Antibody Fv variants against a phage minor tail protein

Target, the minor tail protein from unclassified Caudoviricetes: MGYTYTDFAGLRVPDENAADDVPADLSFLAEQLDTALVLKATTVADRDSKFYDAPSGVICVVRATPSGTVSGVYIKTGNEGTATWGTLWEPPSALELTQITLNDQFTTRGTPTYDPGVYREPGGIFAQMSGAIVRVDGGQIASSSVIGYLPSGFLPLRPANDFAVAITSSSTYTTSEPKVSLSGDGTITYYGTPTNWVGFDSIRYFLAQS

Starting Fv, numbered sequentially along each chain: VH: QVQLQESGPGLVKPSETLSLTCTVSGFSVSDDDSHWVRQAPGKGLEWLGVIEFDGDEHYNTPFTSRLTISVDTSKNQFSLKLSSVTAADTAVYYCARQTYFNDFHWGQGTLVTVSS VL: EIVLTQSPDFQSVTPKEKVTITCRASQSVEKRLHWYQQKPDQSPKLLIKHASYSQSGIPSRFSGSGSGTDFTLTINSLEAEDAATYYCQQLYSFPITFGQGTKLEIK

Backbone model:
């Protein structure tokens, strides 16, 4: 019928039998490309306003200047007339330790290097705890001791979470494996043989989704 | 009974290396964190650095290029080497033990004078 | 770096009076603050750790309080042997830092 189609994108091209109408052919080609190109915006707000009426599936690269650092790559997940986008990629942020709140009888083990806290992993699905705690008085941490609380924004997805943890080595048999429990309200509790210190480095958990 | 004792030369010439040793009894240097702190005459306390029980080292910012702290577990000692000393490094030098529950035990201190 | 500012720098005090020394941190150190006493020609002696936990063998007239950025060392009923310089120390982050000191003298 006077047209052929490209192999990969399926773009319509006039052949030698097509009508001689260059403006119509150029307009059709431009319309075919308009939803196939990677779109560009300077900010997320610019993306949202410029491409409000773009169909779902378009991809937008965000950067403040044409030669500047890419601040994100997004795919439109909403239909025309929405500002609904999914993140394909954003630059990794530095991991920052957020301190846990310790009950008054506990403190960090040794120097600041062992500060008890939690990191939010990239993607926002997991948190990783770090550090170790001791009793301020130098006594042993008893089973069922409430150590402290996770910070706001770091609550576990599940209401009950148990993790095997490192403790002071002991030559005596214990009645239970040493563990730390994280409750849905962020309470951190130790269970196991009395011990001089408890480490958190083994604890990685799903974050509650807001 | 925990004891720490600093030893080393009391007089060091400018541009040379100050070397001090802390001899420890009543605990093992491999169980706790080992600190060096100094105090210039008539001045306050200045933290120099620490070697932790696992061997990690941390130094105060002005000293990162010229200070080394090391441990000799066979002698139950830890040591300080401070290179390129000047008169500003004249001070009483203390070694200190930090227990895992954050008690601090201090040596008696040793005066080091940097003078030509 | 966390700067610790003590107040006052110097105080002359009558025996049996209550003495209050403050330490202010440039950012929160939570409760990771220690108090030391240093008498002339002696090494520092740990009095209070973790803001408020008194060391074994320390007279009951010494107490500590505070959290975050503002900390207080209190000496109830000062005795002649308490004439010394007092330092606060933070262990919240490297580098470990001390306050500039507070010298107490007896009138």

All structures and binding outcomes described here were computed, and none was measured.

Step 1. VL Y53V ranked worse than the parent, the starting Fv. The CDR-L2 tyrosine had lain against target V136 and D137, and the valine variant could not be placed reliably. A short, branched side chain probably could not cover the same surface.

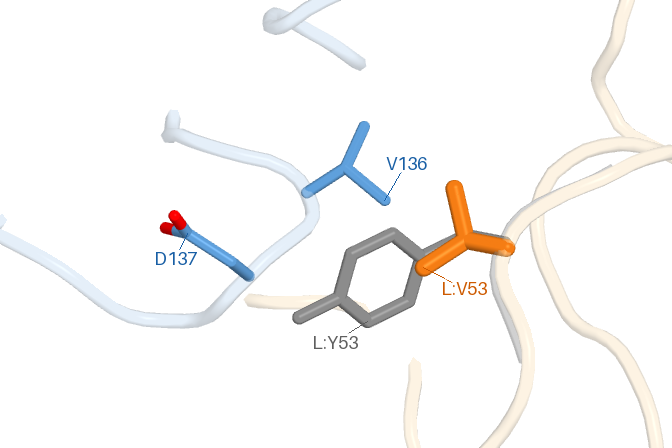
VL Y53V laid onto the parent's pose near target V136 and D137, with the old side chain gray, the new one orange and target residues blue. Each close-up shows one of several predicted models, with close polar atoms joined by dashes; the text goes by what most predictions agree on, which may be fewer bonds.

Step 2. With VL F94S, computed binding went down sharply. The CDR-L3 phenylalanine had rested on target T111 and P112. The variant's pose was uncertain, but a small polar serine would be expected to give up that nonpolar contact.

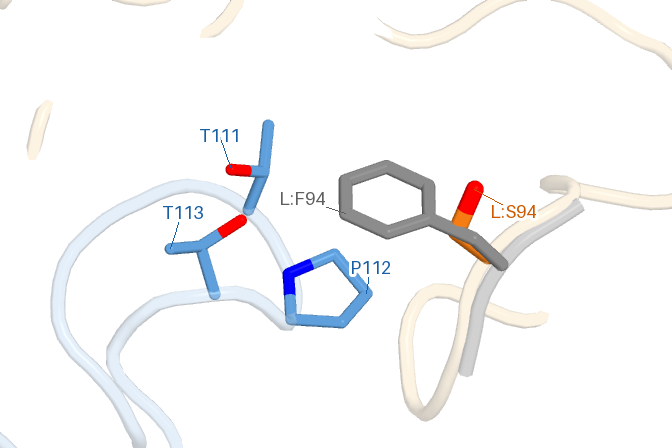
VL F94S laid onto the parent's pose, with target T111, P112 and T113.

Step 3. VL I96V was a far poorer predicted binder. This CDR-L3 isoleucine had made no consistent target contact, and the variant had no dependable pose, so the contacts did not explain why a slightly smaller side chain cost so much.

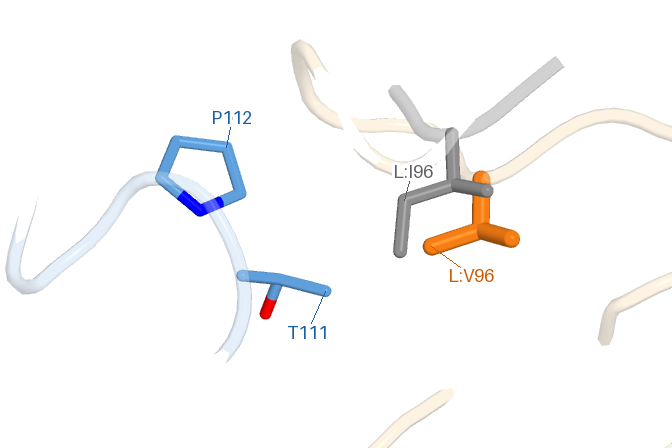
VL I96V with target T111 and P112.

Step 4. VH D33N ranked better and became the parent. The CDR-H1 aspartate had sat against target T111, whereas asparagine only grazed target G110. VH Q98 and VH N102 gained hydrogen bonds to the target T111 backbone, and VH F101 settled against target V134. Hydrogen bonds from VH E52 to target T111 and from VL H50 to target T107 were lost, as was VL R32's packing against target T108. Removing a charge beside these uncharged target residues may have let CDR-H3 seat more closely.

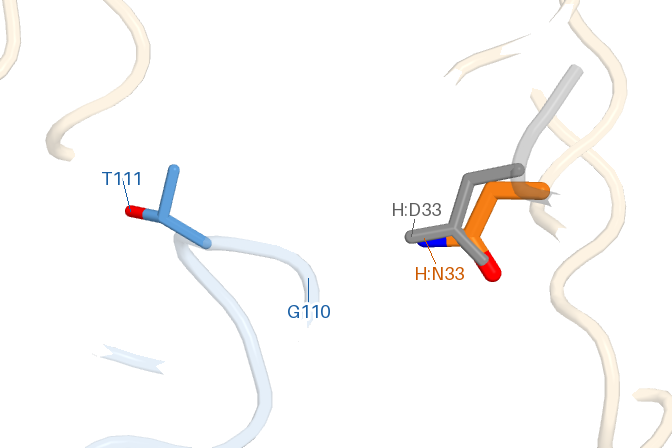
VH D33N with target G110 and T111.

Step 5. VL Y53R ranked far worse. Tyrosine had covered target V136 in the parent, and no trustworthy pose emerged with arginine. A flexible, charged chain was probably a poor substitute for a ring against valine, even with target D137 nearby.

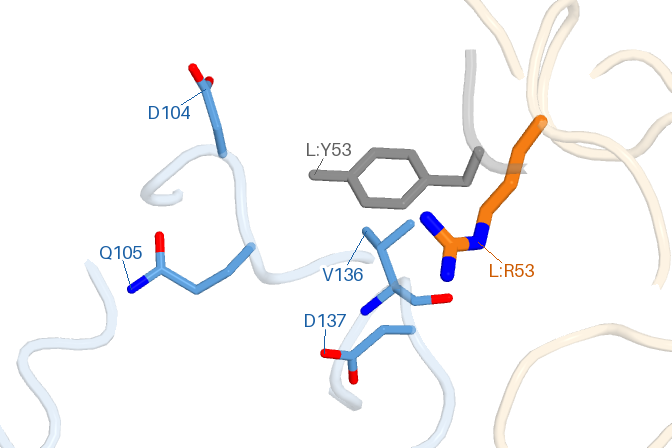
VL Y53R with target D104, Q105, V136 and D137.

Step 6. Computed binding went down steeply with VL E30K. The CDR-L1 glutamate had only brushed target Q99, and lysine formed a hydrogen bond to it. However, VH Q98 and VH N102 lost their bonds to the target T111 backbone, and VH F101 came off target V134. Those CDR-H3 losses apparently outweighed the local gain.

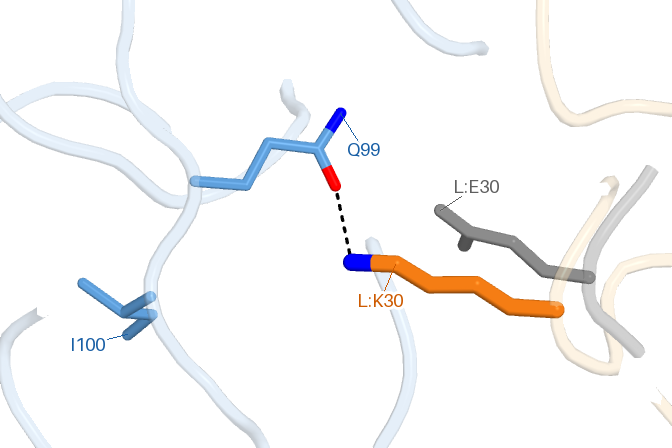
VL E30K with target Q99 and I100.

Step 7. VH Y100E was a better predicted binder and was carried forward. The CDR-H3 tyrosine had leaned on target V134 and N196 and hydrogen-bonded to the latter. Glutamate traded those contacts for a salt bridge with target R109 and kept the backbone-to-backbone bond with target G110, while VH F101 took up contact with target N196. The charge pair likely supplied the gain, with the neighboring ring making up for lost packing.

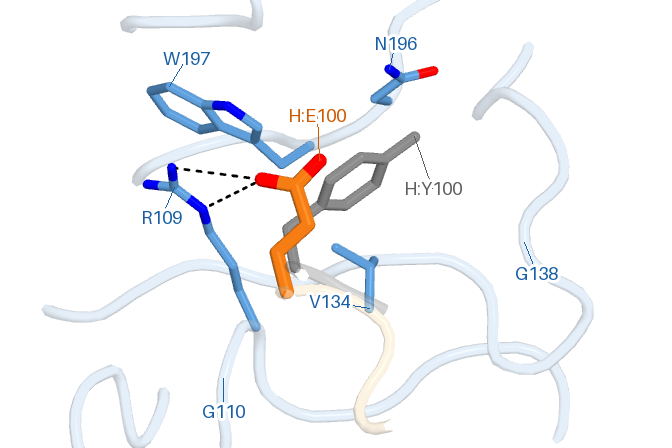
VH Y100E with target R109, G110, V134 and N196.

Step 8. VL Y53W left computed binding about level, and the parent was kept. Tyrosine had contacted target V136, while tryptophan reached both target V136 and D137, and VL R32 gained packing against target T111. The position seemed to accept a larger aromatic without benefiting from it.

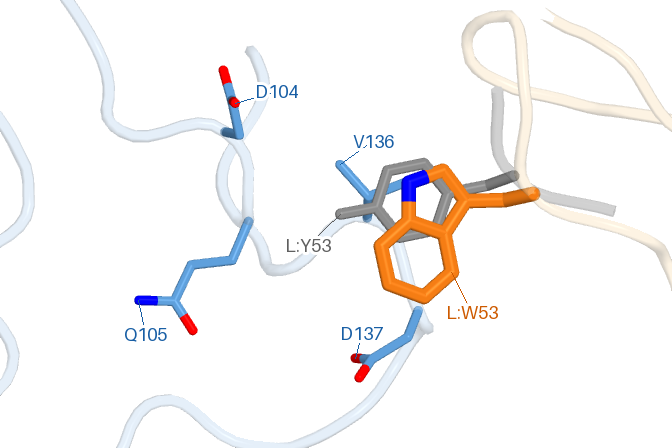
VL Y53W with target D104, Q105, V136 and D137.

Step 9. VH T99D ranked worse. The CDR-H3 threonine had lightly touched target G110, and aspartate found no lasting partner. VH E100 lost its salt bridge to target R109 and its backbone bond to target G110, and VL K49 lost its bond to the target V136 backbone. A new hydrogen bond from VH E100 to target N196 and packing of VL Y53 against target D137 did not compensate. Adjacent acidic side chains may have repelled each other and displaced the glutamate.

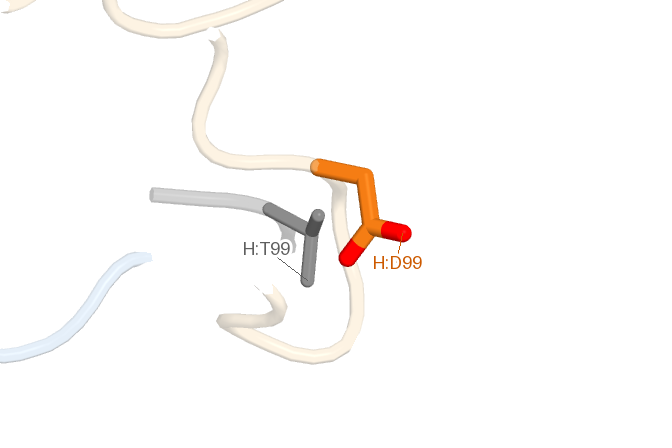
VH T99D, with no target residue near enough to draw.

Step 10. Computed binding went up with VL I96F, which joined the parent. Isoleucine had scarcely reached target P112, whereas phenylalanine packed against it. VL Y53 also gained contact with target D137, and VL R32 lost a hydrogen bond to target T108. Aromatic faces pair well with proline rings, which plausibly explained the improvement.

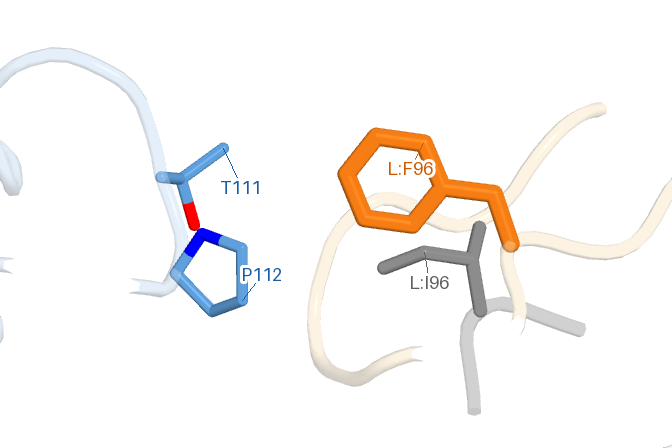
VL I96F with target T111 and P112.

Step 11. VH F101I was a much poorer predicted binder. The CDR-H3 phenylalanine had spanned target V134, G138 and N196, but isoleucine held no stable contact and the pose shifted. VH Q98 lost its bond to the target T111 backbone, and VH E100 lost its links to target R109 and G110. The ring probably anchored the surrounding loop.

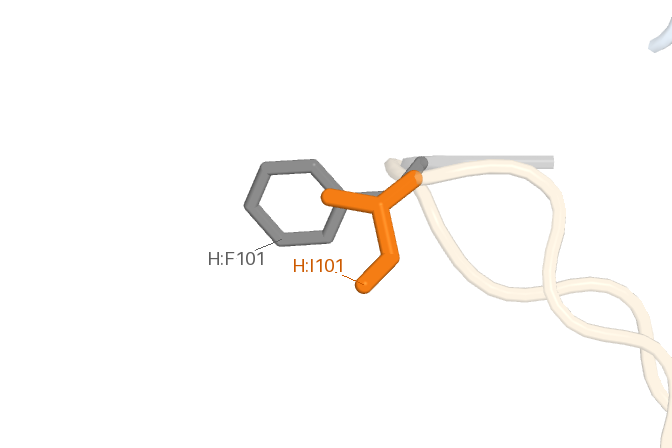
VH F101I with the parent laid onto the new pose and no target residue near enough to draw.

Step 12. VH F101D ranked far worse, and its complex could not be modelled with confidence. Aspartate presumably lost the ring's packing against target V134, G138 and N196 and brought a charge to an uncharged patch.

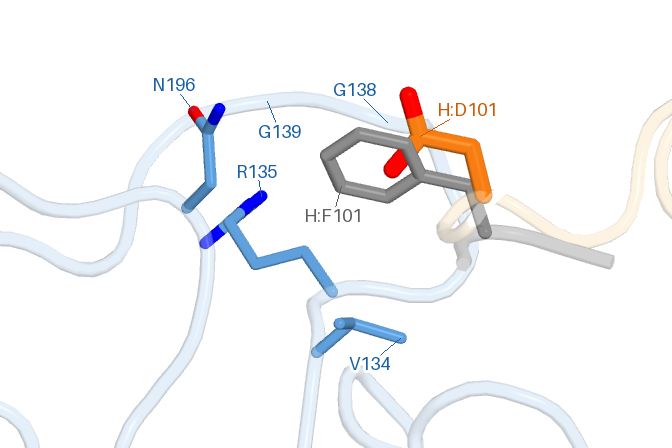
VH F101D laid onto the parent's pose, with target V134, G138 and N196.

Step 13. With VH F101L, computed binding went down. Leucine kept contact with target V134 but not with target G138 or N196. VL H50 replaced VL K49 in bonding to the target V136 backbone, VH E100 gained a hydrogen bond to target W197, and VL R32 packed against target T111. Leucine appeared to fill part of the ring's space, which isoleucine, branched nearer the backbone, had not managed.

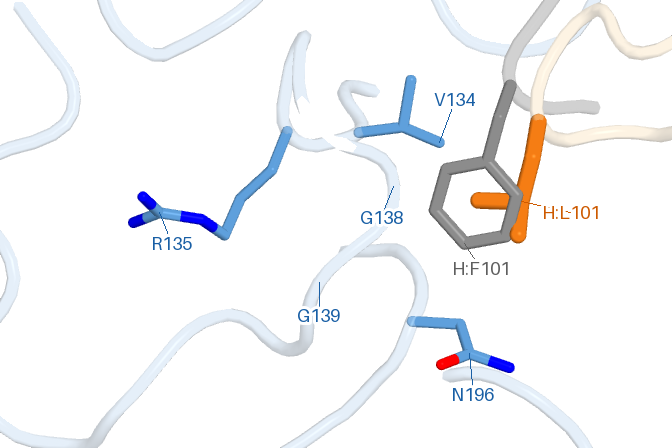
VH F101L with target V134, G138 and N196.

Step 14. VL Y53G made a far poorer predicted binder. Tyrosine's packing against target V136 and D137 shrank to a faint touch on the valine. VL H50 again took over the target V136 backbone bond from VL K49, and VL R32 gained a hydrogen bond to target T108. Together with the valine, arginine and tryptophan results, this suggested that the position needed a broad aromatic surface.

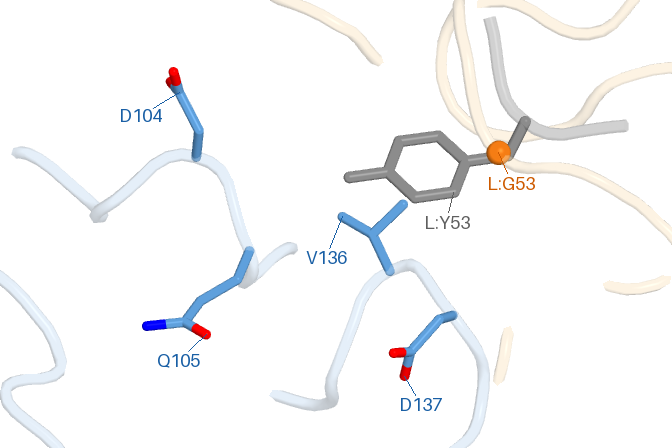
VL Y53G with target D104, Q105, V136 and D137.

Step 15. VL Y92F ranked about the same, and the mutation was not kept. Both rings at this CDR-L3 position only skimmed target P112, so the hydroxyl seemed to contribute little.

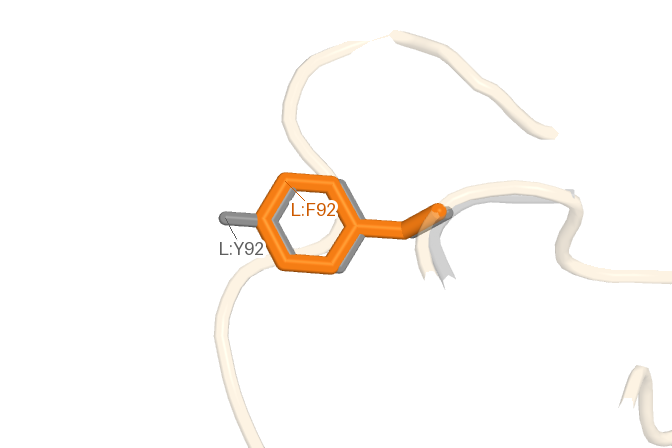
VL Y92F, with no target residue near enough to draw.

Step 16. VH Q98D was a poorer predicted binder. The CDR-H3 glutamine had hydrogen-bonded to the backbone of target T111, a residue that aspartate hardly reached. VH N102 lost its bonds to the target T108 and T111 backbone, along with its packing against target T111. New contacts from VH E52 to target T111 and from VL R32 to target T107 did not offset this. Aspartate is shorter and lacks an amide donor, which likely undid the network.

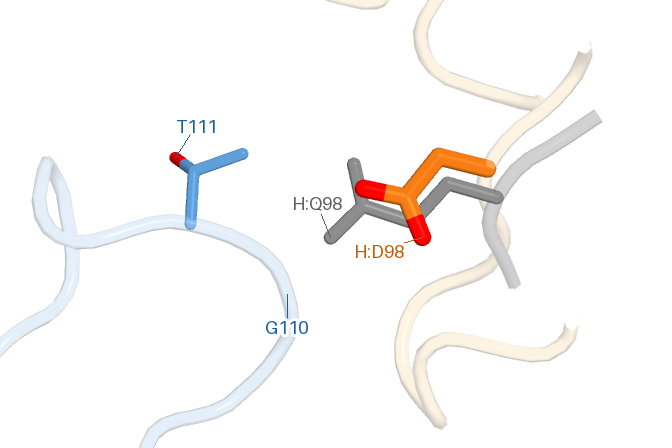
VH Q98D with target G110 and T111.

Step 17. VL F96Y sent computed binding down sharply, so the parent stayed. Tyrosine kept the packing against target P112 and added a hydrogen bond to the target T111 backbone, while VH F53 gained contact with target R109. These contacts did not explain the drop, though burying a hydroxyl may have cost more than its bond returned.

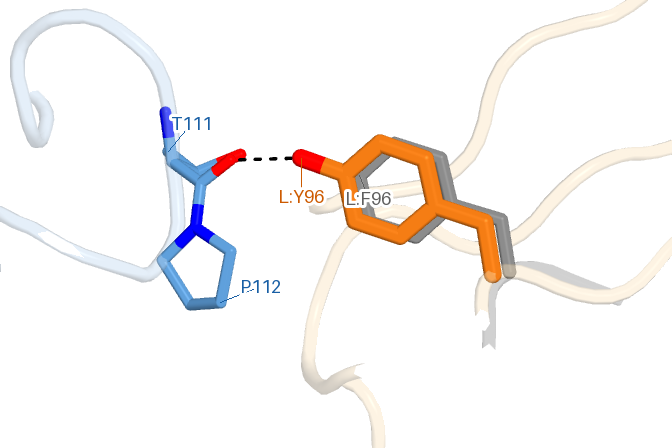
VL F96Y with target T111 and P112.

The best design overall carried VH D33N + VH Y100E + VL I96F. It ranked far better than the starting Fv, and its interface was predicted with confidence.

Final Fv: VH: QVQLQESGPGLVKPSETLSLTCTVSGFSVSDDNSHWVRQAPGKGLEWLGVIEFDGDEHYNTPFTSRLTISVDTSKNQFSLKLSSVTAADTAVYYCARQTEFNDFHWGQGTLVTVSS VL: EIVLTQSPDFQSVTPKEKVTITCRASQSVEKRLHWYQQKPDQSPKLLIKHASYSQSGIPSRFSGSGSGTDFTLTINSLEAEDAATYYCQQLYSFPFTFGQGTKLEIK

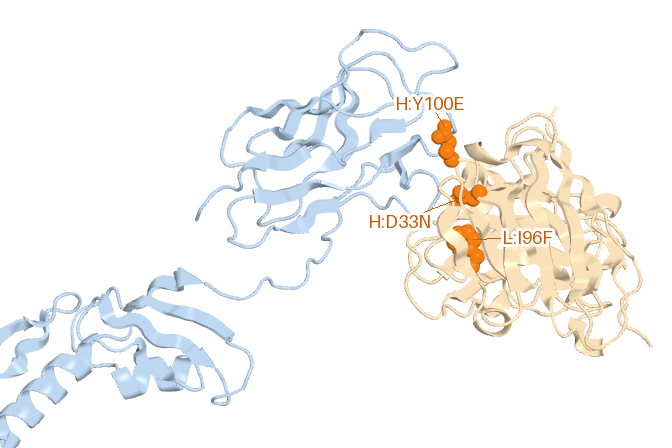
The final complex, with the target pale blue, the binder pale orange and the side chains of VH D33N + VH Y100E + VL I96F as orange spheres.

The predictions favored a binder that gripped the target loop from R109 to D115 with well-placed polar groups. Acidic VH E100 paired with target R109, basic VL R32 paired with target D115, and VH E52 hydrogen-bonded to target T113. The amides of VH Q98 and VH N102 bonded to the target backbone, and neutral asparagine was preferred to aspartate at VH position 33.

For packing, the predictions favored aromatic rings: phenylalanine at VL positions 94 and 96 against target P112, phenylalanine at VH position 101 across target V134, G138 and N196, and tyrosine or tryptophan at VL position 53 over target V136 and D137. They disfavored smaller or charged replacements for those rings, tyrosine at VL position 96, aspartate at VH positions 98 and 99, and lysine at VL position 30. A new hydrogen bond did not rescue computed binding when the CDR-H3 contacts loosened.